# Mutating a nanobody against a RelE/ParE family toxin

The target was a type II toxin-antitoxin system RelE/ParE family toxin from a Flavobacteriales bacterium.

Target sequence: MTLEVSTSARQRLLGIWKRIRDGSSVERAEKVEERLLLRANELLAEPLKGPPEPHLAELNEGHRFLLLGRYKIIYRIIGEVIHITDFFDTKQHPSRMRG

Starting nanobody, numbered sequentially along the chain: QVQLVESGGGLVQAGGSLRLSCAASGFTLRIVMMHWYRQAPGKEREWVAAITVSDGSTHYADSVKGRFTISRDNAKNTVYLQMNSLKPEDTAVYYCNVEAEDPDLRIYDYWGQGTQVTVSS

The predicted pose of the binder on its target:
Amino acid sequence: MTLEVSTSARQRLLGIWKRIRDGSSVERAEKVEERLLLRANELLAEPLKGPPEPHLAELNEGHRFLLLGRYKIIYRIIGEVIHITDFFDTKQHPSRMRG
Amino acid sequence: QVQLVESGGGLVQAGGSLRLSCAASGFTLRIVMMHWYRQAPGKEREWVAAITVSDGSTHYADSVKGRFTISRDNAKNTVYLQMNSLKPEDTAVYYCNVEAEDPDLRIYDYWGQGTQVTVSS
């Protein structure tokens, strides 16, 4: 298994980083970013550990999620590749979630 | 000391029902999700159901959707799995899993010892 982070998900992670930097500190932003990436990497050993994501169920593309704090890591598996599609802030409306 | 104690397993005829319980105690970290997994002989451990603690939302594997119901006792850290319309392919050791996080957002997984469910045809 390999893990790939989409361009869209990378942009979301940067957005999270900037919001935390502005609301707290660079140090906190970097710590949260590190935790999100470490959480995503757990999927390399356990790709099916996240439950199906109900907000993306209508796409029927097998989206799953992991929780970390108020964030969801949204992913799907295609062949031997884990695709991270979003780092979603659950304080945002679910319609903003990316598949 | 953190403990997860499963109960309610047993032998049941196809078409029957069982209710599994998992009592969680000794947690000082914030419990974020509670899961049921199962492992049949010679197979890898398979995710079955989950409940998100913060909002109570429930999630199911396709193989059990409509037959199994996960629930949590609001007054206790106890999660249940109601298993209806049981089939021989549901035969497995069922494991409770709890995900908890610390203030630095480290995630810790805790596992019970498992309870055997055997469904005879």

All structures and binding changes here came from a computational model judging predicted interfaces, and none was measured.

## 1. A50L/R106K

In the starting binder, Ala50 of CDR2 grazed target Pro51, while Arg106 of CDR3 lay against target Arg35 despite their shared positive charge. When A50L/R106K was introduced, the predicted complex was far weaker, and the starting sequence remained the working design.

The model could not place this candidate reliably on the target, so there were no contacts to explain the loss or to show which mutation caused it.

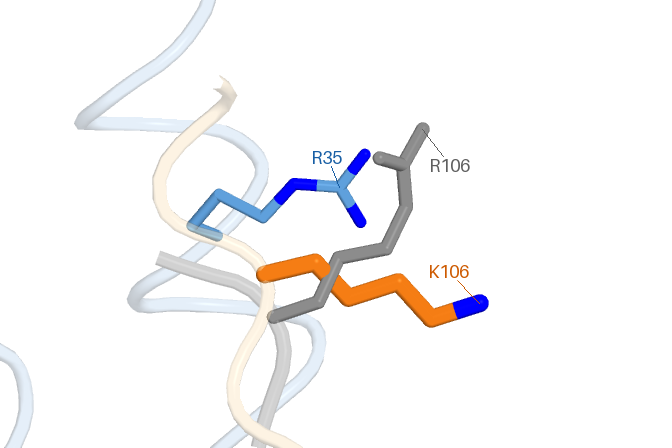
R106K beside target Arg35, with the old side chain in gray, the new one in orange and the target in blue. The close-ups each come from a single predicted structure, whose polar contacts are dashed; the description keeps to bonds found in a majority of the models.

## 2. H59V

H59V replaced a CDR2 histidine that rested on target Pro51, Pro54 and Phe65. The computed outcome for binding was an improvement, and this candidate became the working design.

Val59 kept the contact with target Pro51 and traded Pro54 and Phe65 for Pro52. Proline rings offer a largely nonpolar surface, which probably suited a branched hydrocarbon better than the polar ring of histidine.

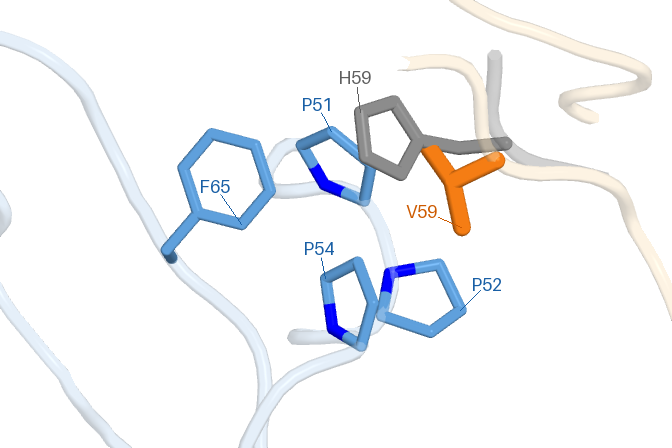
H59V with target Pro51, Pro52, Pro54 and Phe65.

## 3. L105G

L105G removed the side chain of a CDR3 leucine that nestled against target Arg35 and Leu68. Predicted association was strongly disfavored relative to the working design, so Leu105 stayed.

No dependable bound structure emerged. Glycine has nothing to replace the nonpolar contacts of leucine and also makes a loop more flexible, and either effect could have contributed.

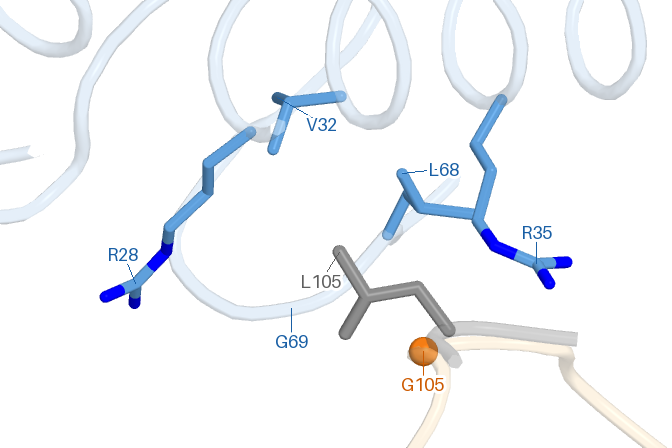
L105G with target Arg28, Val32, Arg35, Leu68 and Gly69.

## 4. I107W

Ile107 in the binder's CDR3 touched target Arg39 and Leu68. With I107W installed, the nanobody was modelled as an inferior binder, and the mutation was dropped.

Trp107 kept those partners and reached target Leu67, while binder Leu105 gained a contact with target Val32. The broader contact did not pay off, perhaps because the large indole ring was awkward to accommodate.

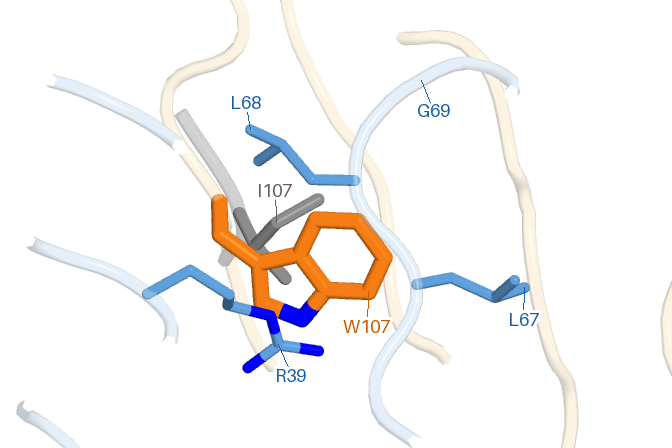
I107W with target Arg39, Leu67, Leu68 and Gly69.

## 5. I107V

I107V trimmed one carbon from the same isoleucine, next to target Arg39 and Leu68. The predicted interaction gained strength, and I107V joined H59V in the working design.

Val107 still leaned on target Arg39 but no longer on Leu68. A lost contact does not by itself explain a gain, though together with the tryptophan result it suggested that a compact side chain fitted more comfortably here.

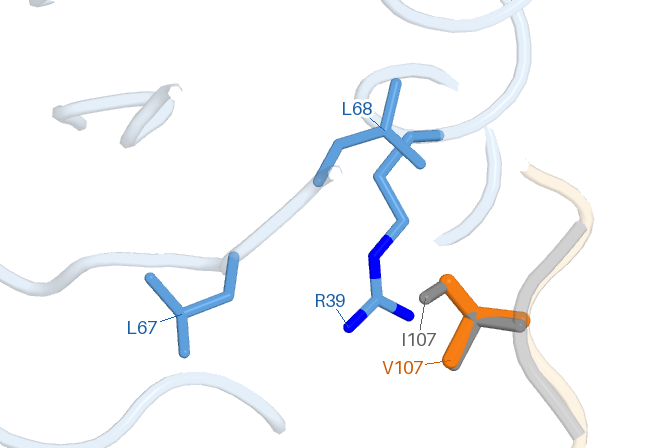
I107V with target Arg39, Leu67 and Leu68.

## 6. V107N

V107N put a polar amide in place of the binder valine lying against target Arg39. This candidate was expected to bind about as strongly as the working design, which kept Val107.

Asn107 also rested on target Arg39. Since valine and asparagine are similar in size but differ in polarity, compactness appeared to matter more here than hydrophobicity.

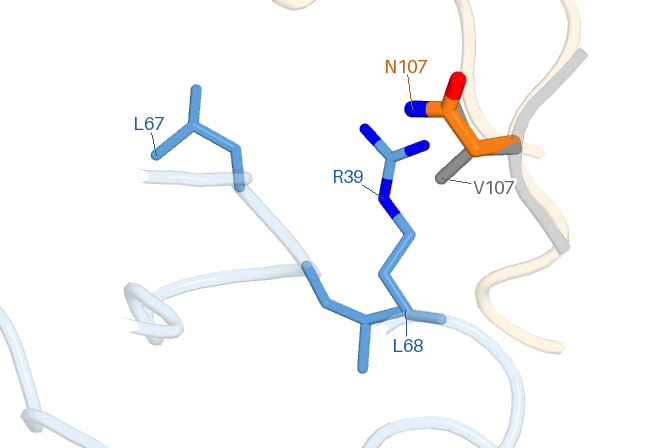
V107N with target Arg39, Leu67 and Leu68.

## 7. V32L/V107D

The binder's Val32, in CDR1, brushed target Leu67, and its Val107 contacted target Arg39. When V32L/V107D was introduced, the modelled complex was much weaker, and neither mutation was kept.

An aspartate near an arginine might look like a ready salt bridge, but no trustworthy binding arrangement was found. The cost of partly burying a charge or crowding by the larger leucine could have been responsible, and the paired mutations left this unresolved.

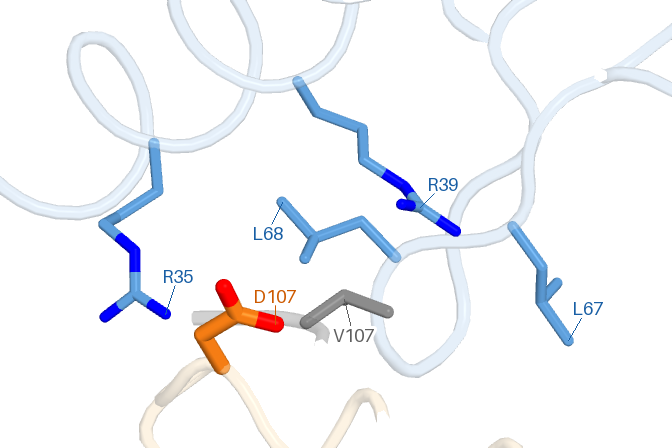
V107D with target Arg35, Arg39, Leu67 and Leu68.

## 8. E101N

E101N changed a CDR3 glutamate that hydrogen-bonded to the backbone of target Gly69. The predicted result was a decline in binding, so Glu101 was retained.

Asn101 also bonded to that backbone, leaving the decline unexplained by contacts. Glutamate's longer reach may have helped, as may its negative charge on a target surface rich in arginine and lysine.

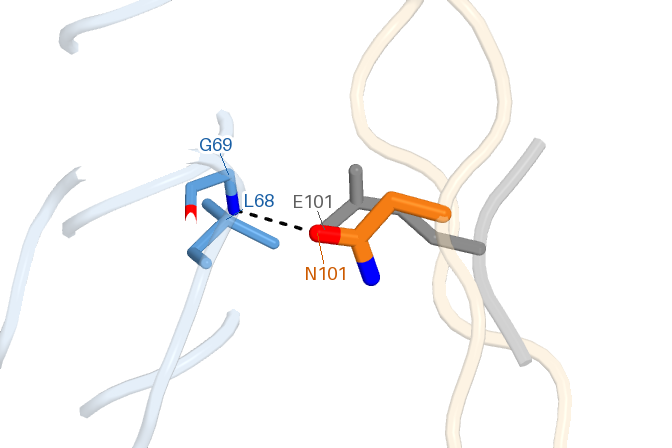
E101N with target Leu68 and Gly69.

## 9. D104E/L105I

In the working design's CDR3, Asp104 formed a salt bridge with target Lys31 and a backbone hydrogen bond to target Arg35, while Leu105 sat against target Arg35 and Leu68. For the candidate carrying D104E/L105I, computed association was disfavored, and the pair was set aside.

Glu104 only skimmed target Lys31 and Arg35, and Ile105 held on to target Leu68 alone. Either the longer acid or isoleucine's branching near the backbone might have eased the loop away from the target helix.

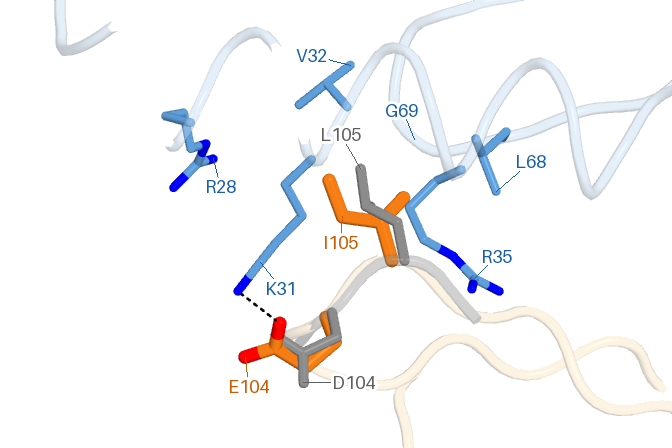
D104E and L105I with target Arg28, Lys31, Val32, Arg35, Leu68 and Gly69.

## 10. L29A/T52I

Binder Leu29, in CDR1, had no lasting contact with the target, and Thr52, in CDR2, lightly touched target Leu67. With L29A/T52I installed, the nanobody was predicted to be a superior binder, and both mutations entered the working design.

Ile52 settled against target Phe65, Ala29 made no steady contact, and binder Met33 lost its contact with target Pro51. A hydrocarbon side chain meeting an aromatic ring was a plausible source of the gain, but neither mutation was tried alone, so an indirect effect of L29A remained possible.

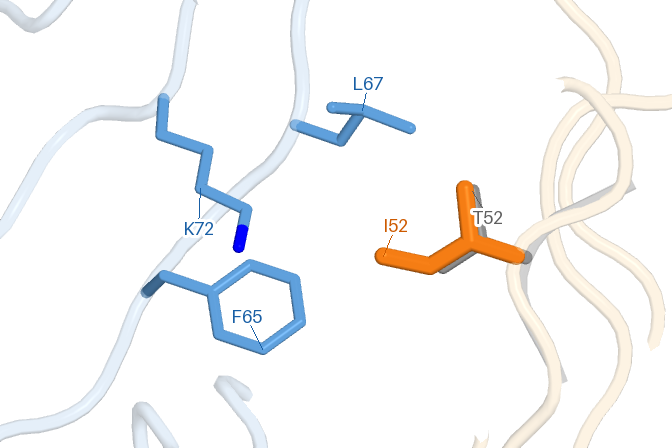
T52I with target Phe65, Leu67 and Lys72.

## 11. I52F

I52F placed an aromatic ring where the binder's new isoleucine met target Phe65. The modelled interaction lost a great deal of strength against the working design, and Ile52 stayed.

Phe52 touched target Phe65, Leu67 and Lys72. Elsewhere, binder Tyr37 gained a hydrogen bond to the backbone of target Lys49, binder Val59 left target Pro52, and binder Asp109 came near the like-charged target Glu42. These scattered changes suggested that the ring had shifted how the whole nanobody sat.

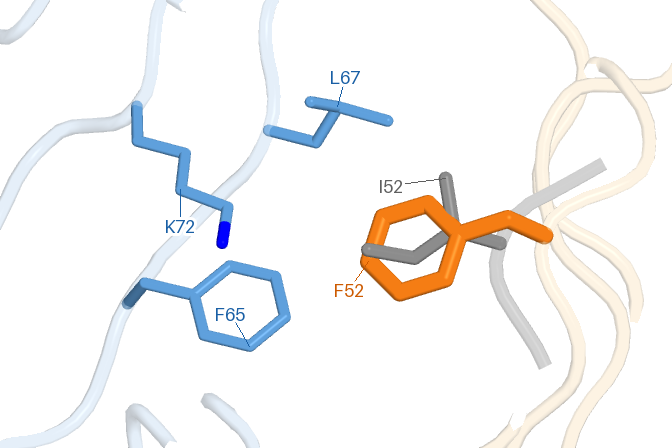
I52F with target Phe65, Leu67 and Lys72.

## 12. L105T

L105T substituted a shorter, polar residue for binder Leu105, which by now contacted target Val32, Arg35 and Leu68. The candidate was expected to bind far less strongly and was discarded.

Thr105 made only glancing contact with target Arg28, Arg35 and Leu68. As with glycine, the likely problem was the loss of a nonpolar side chain long enough to span the gap between the target's helix and strand.

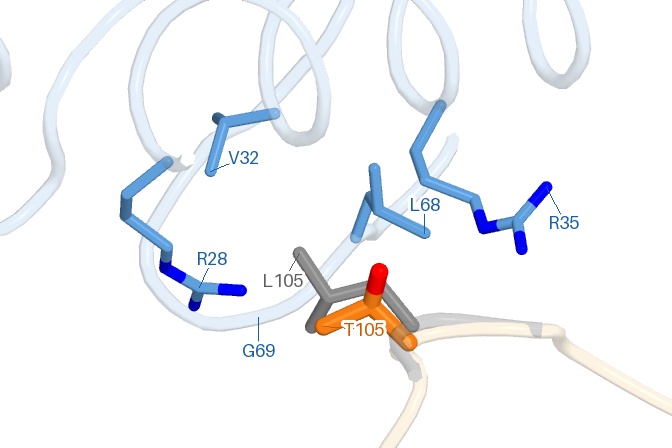
L105T with target Arg28, Val32, Arg35, Leu68 and Gly69.

## 13. I52W

I52W exchanged the CDR2 isoleucine on target Phe65 for the largest aromatic side chain. The predicted complex was far weaker, leaving the working design unchanged.

Trp52 contacted target Phe65 and Leu67, and binder Tyr37 again bonded to the backbone of target Lys49, but binder Asp104 lost its backbone hydrogen bond to target Arg35. As with phenylalanine, extra bulk here seemed to disturb other parts of the interface.

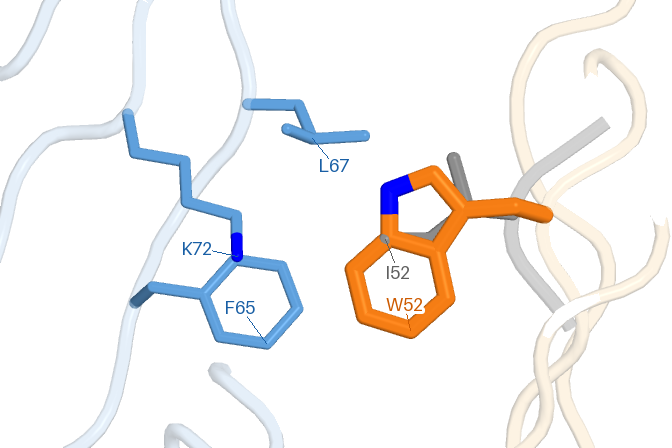
I52W with target Phe65, Leu67 and Lys72.

## 14. V107Y

V107Y brought a phenol ring to the CDR3 position where valine touched target Arg39. The computed outcome was a decline in binding, and Val107 was kept.

Tyr107 lay against target Arg39 and Glu42. Target Arg28 gained a backbone hydrogen bond with binder Pro103 and a salt bridge with binder Asp104, while binder Arg106 slipped off target Arg35. The loop had apparently rearranged around the ring, at a cost the new bonds did not repay.

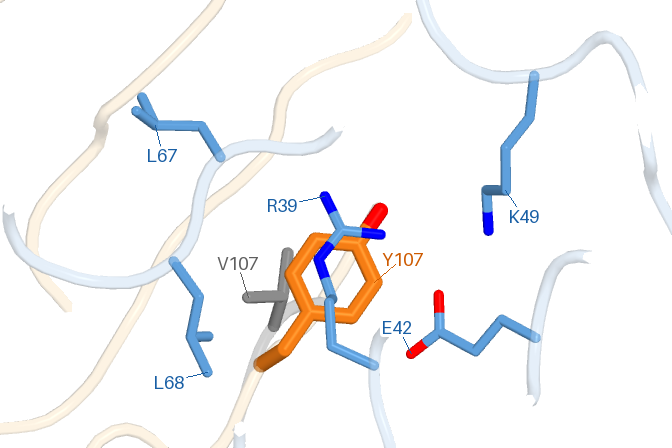
V107Y with target Arg39, Glu42, Lys49, Leu67 and Leu68.

## 15. V59I

V59I added a carbon to binder Val59, which at this stage touched target Pro51, Pro52 and Pro54. Predicted association was about on par with the working design, so valine remained.

Ile59 kept target Pro51 and Pro54 and exchanged Pro52 for Phe65. This nonpolar patch seemed to accept either branched hydrocarbon.

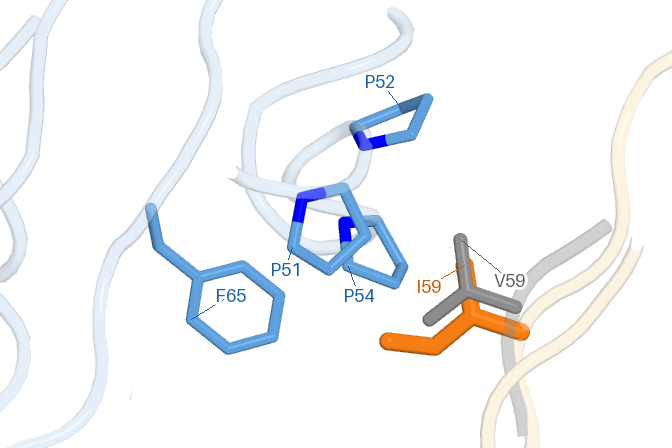
V59I with target Pro51, Pro52, Pro54 and Phe65.

## 16. P103D

Pro103 in the binder's CDR3 had only a faint contact with target Arg28. With P103D installed, the nanobody was modelled as a roughly equivalent binder, and the mutation was not adopted.

Asp103 likewise hardly reached target Arg28 and formed no salt bridge. The position probably lay too near the edge of the interface for a complementary charge to help.

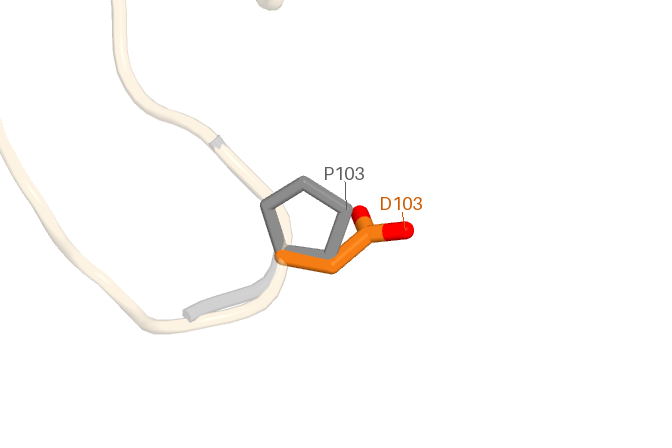
P103D, with no target residue close enough to be drawn.

## 17. D104E

D104E alone lengthened the binder aspartate that made a salt bridge with target Lys31 and a backbone hydrogen bond to target Arg35. The predicted interaction kept about the same strength, and Asp104 stayed.

Glu104 preserved the backbone bond but lost the salt bridge, and binder Arg106 no longer rested on target Arg35, so neither lost contact seemed essential. This also pointed toward L105I as the liability in candidate 9, although that comparison was made before L29A/T52I was added.

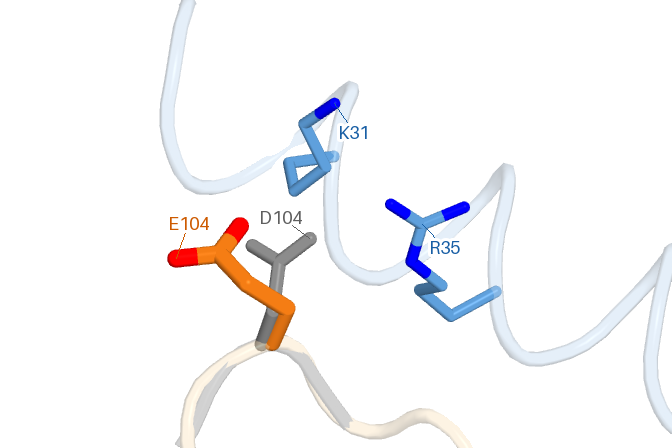
D104E with target Lys31 and Arg35.

## The final design

The best design carried L29A/T52I/H59V/I107V. It was predicted to bind far better than the starting nanobody, with a confidently modelled interface.

Final sequence: QVQLVESGGGLVQAGGSLRLSCAASGFTARIVMMHWYRQAPGKEREWVAAIIVSDGSTVYADSVKGRFTISRDNAKNTVYLQMNSLKPEDTAVYYCNVEAEDPDLRVYDYWGQGTQVTVSS

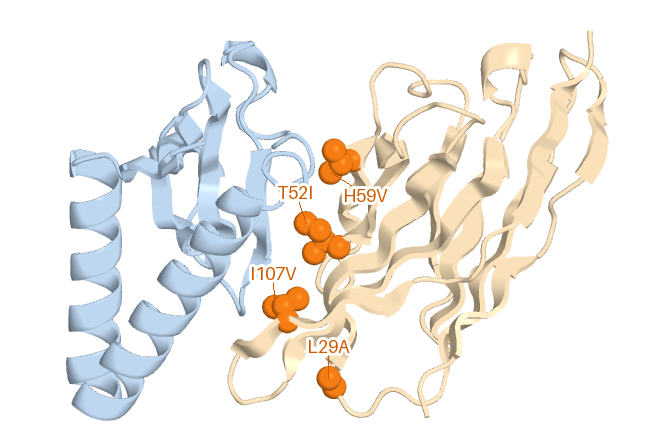
The whole final complex, with the target in pale blue, the binder in pale orange and the side chains that differ from the start as orange spheres.

## What this target wanted from a binder

On the target patch formed by Pro51, Pro52, Pro54, Phe65 and Leu67, the predictions favored nonpolar partners. Binder Met33 and Trp47 covered part of it, though neither was varied. Valine or isoleucine suited binder position 59, and isoleucine, introduced together with Ala29, was the favored residue at 52.

In CDR3, the predictions favored leucine at 105, bridging target Val32, Arg35 and Leu68, and a compact neutral residue, valine or asparagine, at 107 against target Arg39. Glutamate was preferred to asparagine at binder position 101, beside target Gly69. Binder Glu99, never mutated, formed a salt bridge with target Arg39. Binder position 104 accepted either acid when its backbone bond to target Arg35 survived, and 103 accepted proline or aspartate.

The predictions argued against aromatic rings at binder positions 52 and 107, even though they touched more of the target, and against glycine or threonine at 105. They also strongly disfavored A50L/R106K and V32L/V107D as pairs, without showing which member of each to avoid.